Reading a nanobody interface on the GTP-binding protein Era

A tryptophan sits in a loop near the end of the target chain, close in space to a helix that mixes hydrophobic side chains with lysine and arginine. The target is the GTP-binding protein Era from Pseudomonadota, possibly just one domain of it, and the binder is a nanobody. All structures and effects on binding described here were computed, not measured.

Target sequence: MRLKSEIWVKAYVRRLASAGQQAYVVRHGDDDAGAIYIRINLLDGTSCLFGPAPASLSGAETDRRWVGHFKGEARADMEVDASLEREARTDPDLWIVEVESRNGAHGLEGWLTDA

Starting nanobody: QVQLQESGGGLVQAGGSLRLSCAASGRIFSSDVMGWYRQAPGKEREFVATILDPEDTDYADSVKGRFTISRDNAKNTVYLQMNSLKPEDTAVYYCAAILFGNLGDDIRNDGAPDYWGQGTQVTVSS

Folding the sequences together gives this model.
Amino acid sequence: MRLKSEIWVKAYVRRLASAGQQAYVVRHGDDDAGAIYIRINLLDGTSCLFGPAPASLSGAETDRRWVGHFKGEARADMEVDASLEREARTDPDLWIVEVESRNGAHGLEGWLTDA
Amino acid sequence: QVQLQESGGGLVQAGGSLRLSCAASGRIFSSDVMGWYRQAPGKEREFVATILDPEDTDYADSVKGRFTISRDNAKNTVYLQMNSLKPEDTAVYYCAAILFGNLGDDIRNDGAPDYWGQGTQVTVSS
């Protein structure tokens, strides 16, 4: 059993706040098991997007890992918006957390996996 | 470095109550999750409860409604109130800290917590 999604998101936002980074929940998903998407807003009209890694890449089927969408590259905000809207139509239980970060710091380094 | 010390275990009759305490020394941040695990003789260590905030708790199905986890950050202490105890609750109870970097791991896995206490024995007689 993974930590509830709601608790993970709360802990993540707090960790970023303690480092002086602003993050907030843009979309509230299922509290228990909702997939968590992390958007890194670079504050220049572009964003990076991290989504749940496929189970084959996460090591253990119950562990949470993330993969960078768009090969980890920043894309125009409109393109990221469209991608997230498509994901939400497929999975209405997903969470979206937005992190404001001019330098791209996001705190996910220990949970990233290859695309 | 974090050190965890449990107290409050003991012998109690079925239907009774116990309150376990876990004093943490060292740095625990508000983004870290505290928890309780237990290990019965001949069994694997199993998840009992976790807490981030008073309203952000989770419980194993076998204890839900009978056990309550709580946390006093000013005292750096976690509690487990155990009511309506059953012989099946007999185990060594461990306090645990899951630091932010491990919050993505399966919390039932005893590799997820970064720090463990020494354990306190709870014995429930029929």

Residues are numbered sequentially along each chain, not by an antibody scheme. Each variant made one replacement in the template, meaning the best design so far, and was compared with it.

Ser30→Asp, in the nanobody's CDR1 loop, was predicted to strengthen binding. The starting design could not be placed reliably on the target, whereas this variant settled into a pose with a backbone hydrogen bond between Asp30 and target Arg14. A negative charge probably suits this basic helix, although there was no earlier pose for comparison. Asp30 was carried forward.

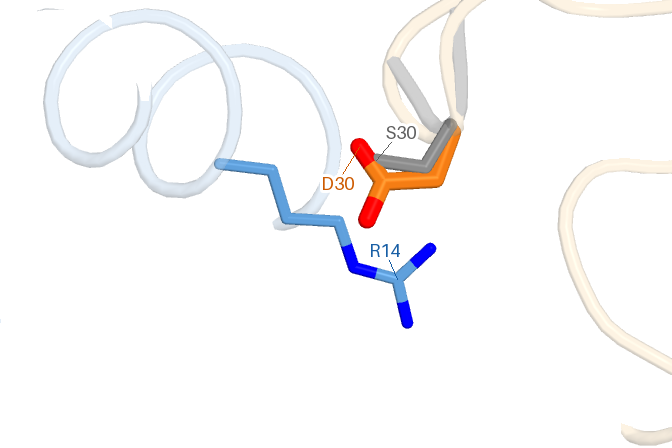
Ser30→Asp beside target Arg14, with the old side chain in gray, the new one in orange and the target in blue. Throughout, dashed lines are the polar contacts of just the one model drawn; the description keeps to bonds found in a majority of the models.

Asp53→Tyr, in CDR2, scored below the template. The aspartate had formed salt bridges with target Lys10 and Arg14, and with tyrosine there was no dependable pose. A bulky, neutral ring presumably could not stand in for that charge pairing, and Asp53 stayed.

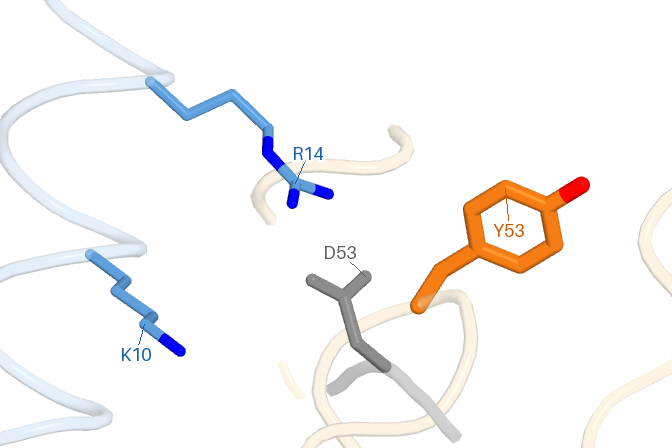
Asp53→Tyr with target Lys10 and Arg14.

Asp105→Lys, in CDR3, scored above the template. Asp105 had held a negative charge close to target Asp63, while lysine rested against that same residue. No salt bridge appeared, so relief of repulsion is the simplest reading. Lys105 joined Asp30 in the template.

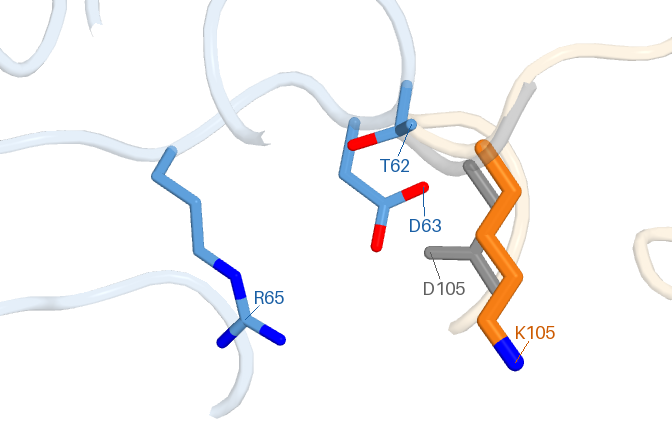
Asp105→Lys with target Thr62, Asp63 and Arg65.

Ile107→Pro, also in CDR3, was predicted to weaken binding. Isoleucine had lain along target Met1, Arg2 and Leu3, making a main-chain hydrogen bond with Met1. Proline kept only the contacts with Arg2 and Leu3, while binder Val33 lost target Leu3 and binder Phe47 lost Met1. Proline has no amide hydrogen and restricts the backbone, either of which could have undone the pairing. It was not kept.

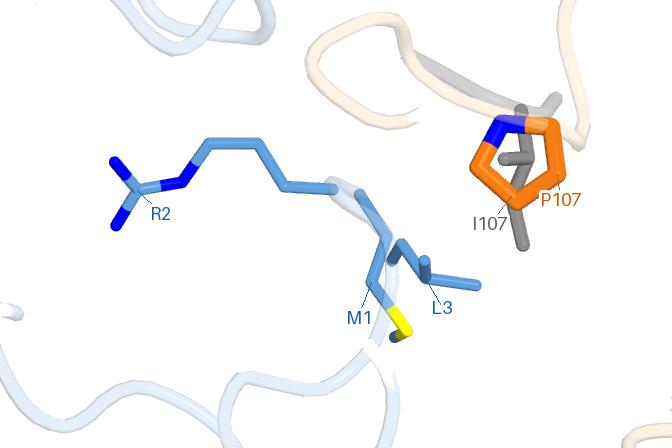
Ile107→Pro with target Met1, Arg2 and Leu3.

The CDR3 replacement Gly101→Asp scored below the template. Glycine's backbone hydrogen bond to target Trp111 gave way to contact between the aspartate and target Arg15, and the nanobody shifted. Binder Thr50, Ile98 and Phe100 met target Leu3 as binder Leu103 left it. Binder Asp56 also came away from target Ile7, and binder Asp58 lost its salt bridge to target Lys4. The original pose may have had little room for a side chain here, and Gly101 remained.

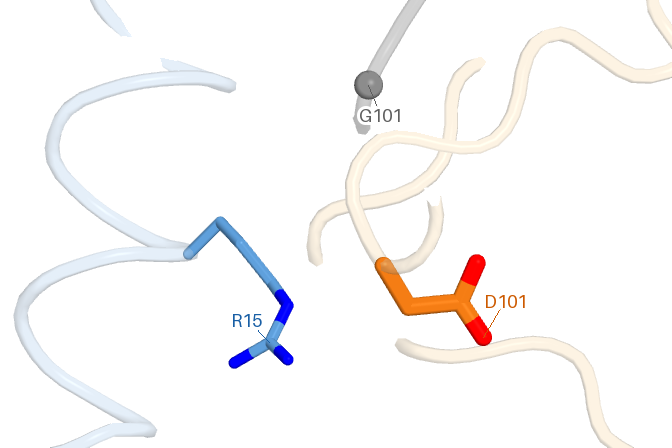
Gly101→Asp near target Arg15, with the old binder laid onto the new pose.

Phe29→Val, in CDR1, left predicted binding about the same. Phenylalanine had only grazed target Arg15, and valine made no consistent contact, suggesting that the ring contributed little. The template was unchanged.

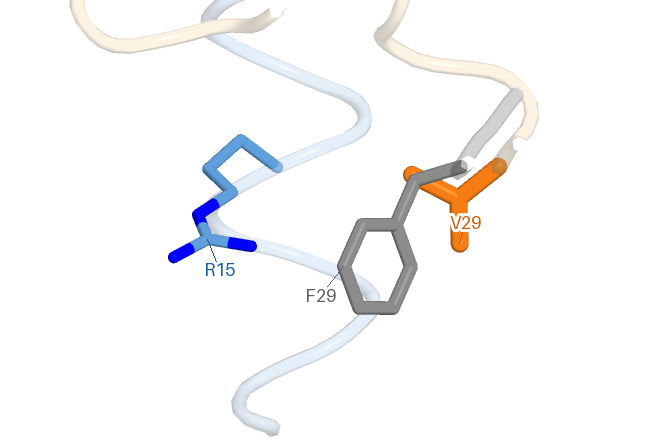
Phe29→Val near target Arg15.

Ile107→Met scored roughly level with the template. Methionine preserved the main-chain hydrogen bond with target Met1 but not isoleucine's packing against the target's first three residues, and the salt bridge from binder Asp58 to target Lys4 disappeared. Those losses were apparently tolerable, but with no gain, isoleucine stayed.

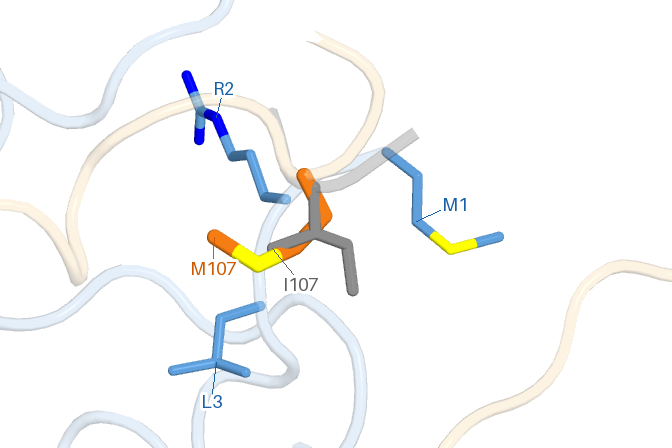
Ile107→Met with target Met1, Arg2 and Leu3.

Gly101→Val was predicted to weaken binding. The backbone hydrogen bond to target Trp111 survived, while binder Asp58 again parted from target Lys4. That bridge had also vanished with Ile107→Met at no evident cost, so the contacts do not fully explain the result. Since both valine and aspartate fared poorly here, the loop may depend on the small size or flexibility of glycine, which was retained.

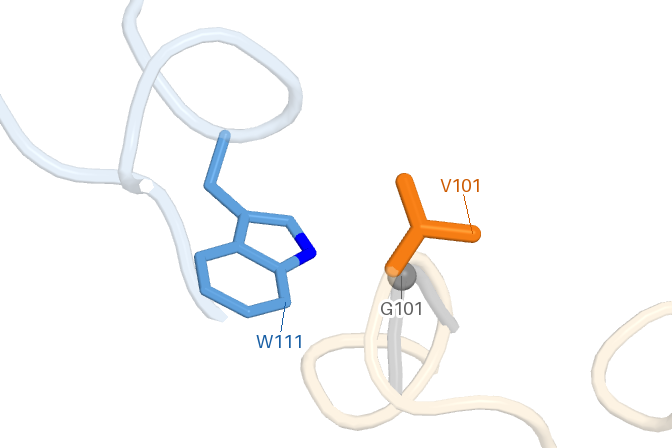
Gly101→Val beside target Trp111.

With Leu52→Asp in CDR2, the nanobody scored far below the template. Leucine had nestled against Ile7, Lys10 and Ala11 on the target helix, and the variant could not be positioned with any confidence. Despite the nearby lysine, this patch seems to call for a hydrophobic partner, since burying a carboxylate means stripping away its water. Leu52 stayed.

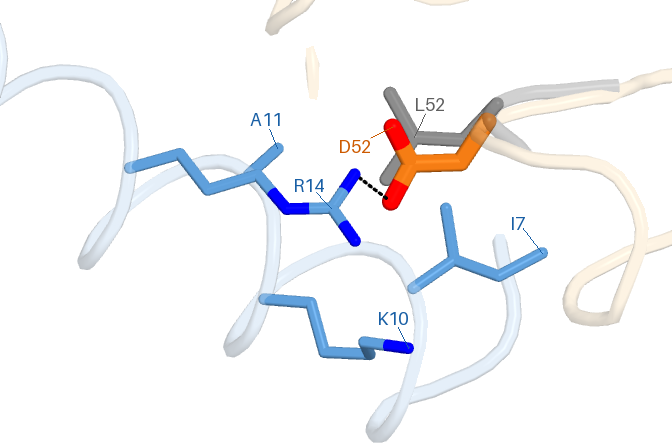
Leu52→Asp with target Ile7, Lys10, Ala11 and Arg14.

Ile107→Trp was predicted to weaken binding greatly. Tryptophan held the main-chain hydrogen bond with target Met1, but of isoleucine's packing partners it kept only Leu3. Binder Phe47 lost its contact with Met1, as it had with proline but not with methionine. The large ring may have disturbed how the tip of the target chain sat against the nanobody framework, and the variant was set aside.

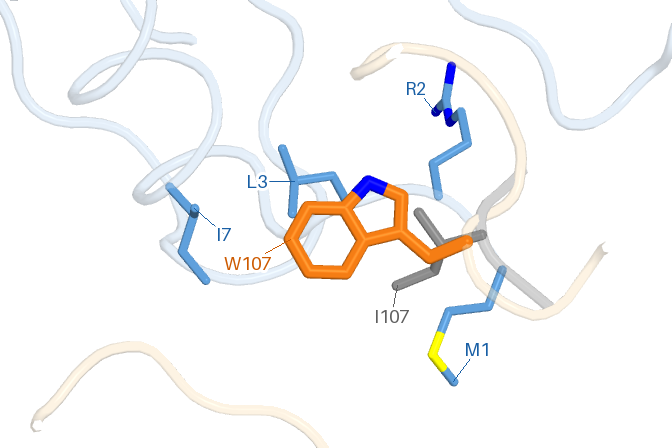
Ile107→Trp with target Met1, Arg2, Leu3 and Ile7.

Arg108→Gly, in CDR3, was predicted to strengthen binding. Arginine had pressed against target Met1, which glycine merely brushed, and binder Lys105 no longer rested on target Asp63. These losses do not account for an improvement. Removing a long, positive side chain near the target's amino terminus may have helped, as might a more flexible loop. Gly108 entered the template alongside Asp30 and Lys105.

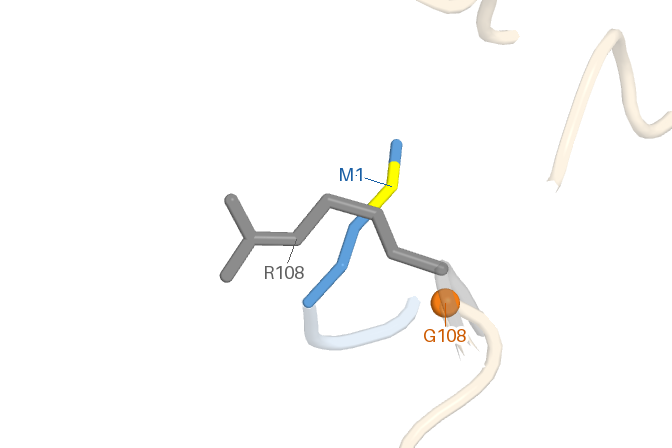
Arg108→Gly beside target Met1.

Gly104→Trp, in CDR3, scored below the new template. The main-chain hydrogen bond with target Arg64 persisted, and the ring added packing against target Asp63, Arg64, Arg65 and Trp111. More contact did not make a better design, perhaps because fitting a side chain here strained the loop. Glycine was kept.

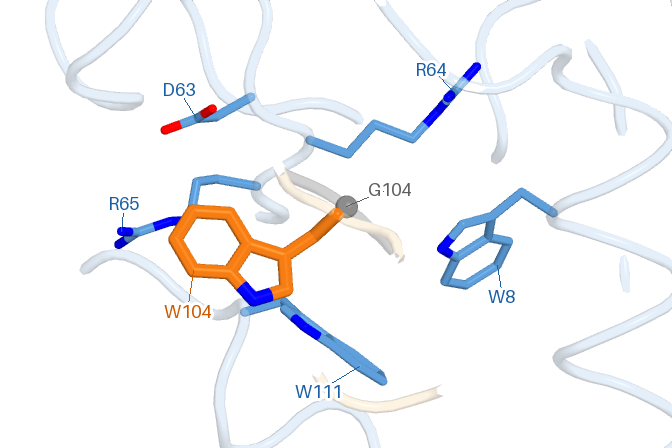
Gly104→Trp with target Trp8, Asp63, Arg64, Arg65 and Trp111.

Thr57→Phe, in CDR2, made no appreciable difference to predicted binding. Both side chains only skimmed target Lys4 and Ile7, so the larger one apparently found nothing more to hold. The template kept threonine.

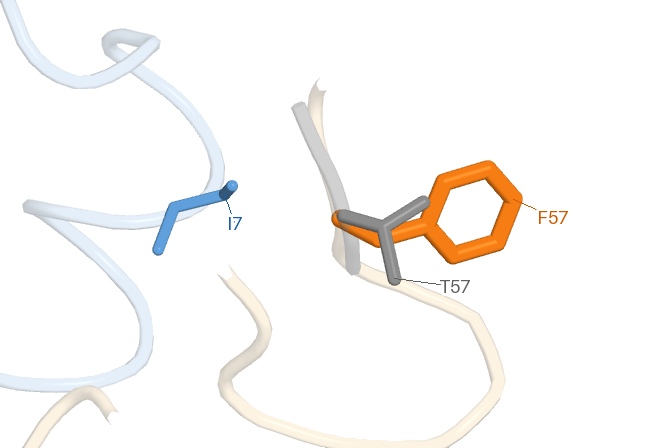
Thr57→Phe near target Ile7.

Gly104→Asp scored far below the template. Aspartate maintained glycine's main-chain bond with target Arg64, packed against Arg64 and Trp111, and formed a hydrogen bond to Trp111. However, nearby binder Asp106 lost its hydrogen bonds to target Thr62 and Asp63. As with tryptophan, a side chain may have distorted the loop, and those lost bonds or the extra negative charge near Asp63 could explain the steeper drop. Gly104 remained.

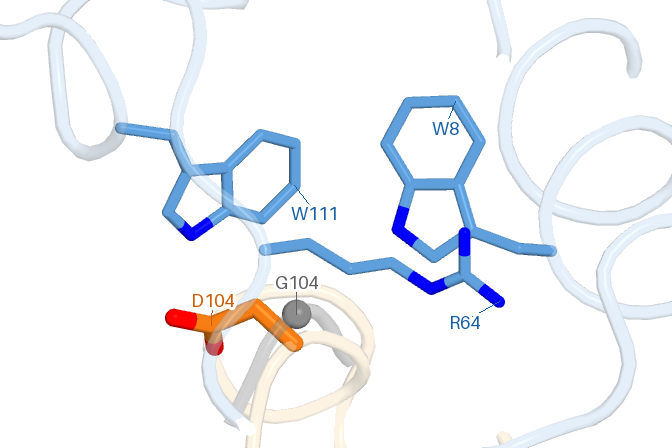
Gly104→Asp with target Trp8, Arg64 and Trp111.

Phe29→Trp scored on a par with the template and was not adopted. Phenylalanine's faint contact with target Arg15 gave way to no lasting contact at all. With both a smaller and a larger residue tolerated, this position appeared to lie outside the working interface.

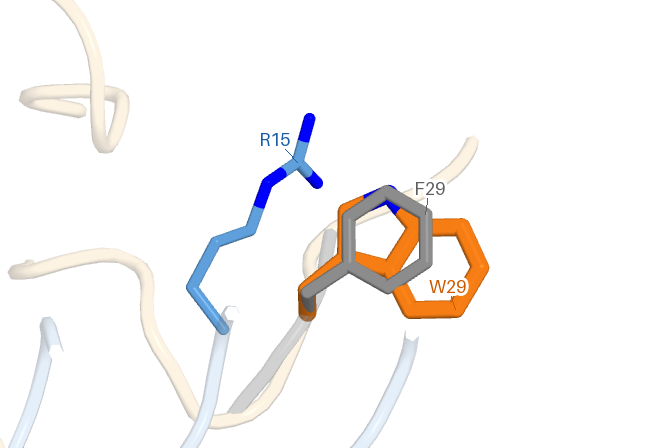
Phe29→Trp near target Arg15.

Phe100→Val, in CDR3, was predicted to weaken binding sharply. The phenyl ring had sat among target Ala11, Tyr12, Arg15 and Trp111. Valine touched Trp8, Ala11 and Tyr12 and made a backbone hydrogen bond to Arg15, but it did not reach Trp111, and the pose moved. Binder Leu52 traded target Ile7 for Arg14, while binder Ser31 and Asp56 lost target Ala11 and Ile7, respectively. New contacts from binder Val33 to target Ile7 and binder Ile98 to target Leu3 did not compensate. Valine was probably too short to span the helix and Trp111, and Phe100 stayed.

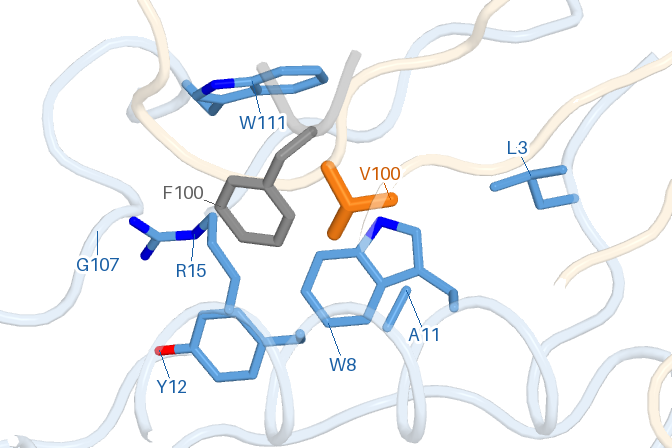
Phe100→Val with target residues including Trp8, Ala11, Tyr12, Arg15 and Trp111.

The best design of the series combined Ser30→Asp, Asp105→Lys and Arg108→Gly. It scored far above the starting nanobody, and its interface was predicted with moderate confidence.

Final nanobody: QVQLQESGGGLVQAGGSLRLSCAASGRIFDSDVMGWYRQAPGKEREFVATILDPEDTDYADSVKGRFTISRDNAKNTVYLQMNSLKPEDTAVYYCAAILFGNLGKDIGNDGAPDYWGQGTQVTVSS

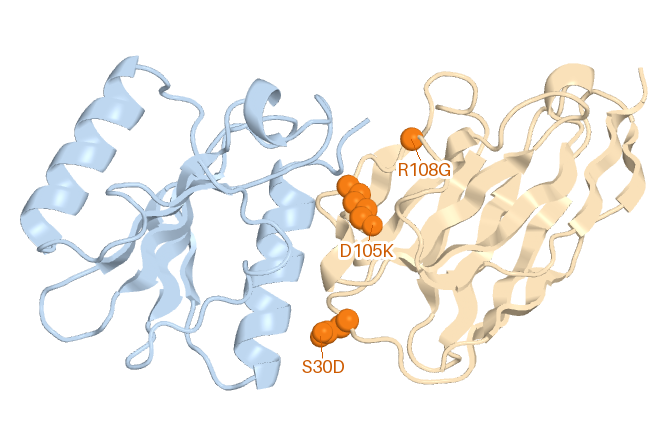
The final complex, with the target in pale blue, the nanobody in pale orange and the side chains that differ from the start as orange spheres.

Against the target helix, the predictions favor a hydrophobic center with acidic edges. Binder Leu52 covered target Ile7, Lys10 and Ala11, and the aromatic ring of binder Phe100 linked the helix to target Trp111. Around them, binder Asp30 and Asp53 engaged target Arg14. Binder Asp56 and Asp58 paired with target Lys10 and Lys4, though neither was varied.

Against the target's loops, the predictions favor a CDR3 that can make backbone hydrogen bonds. That means glycine at binder positions 101 and 104, facing target Trp111 and Arg64, and a medium-sized hydrophobic residue such as isoleucine or methionine at 107, paired with target Met1. They also prefer lysine to aspartate at binder position 105 and glycine to arginine at 108, with binder Asp106 left free to reach target Thr62 and Asp63.

On the binder, the predictions argue against an acid at 52, trading the acid at 53 for a neutral ring, shrinking the ring at 100, adding side chains at 101 or 104, and placing proline or tryptophan at 107. Positions 29 and 57 were indifferent to the replacements tried.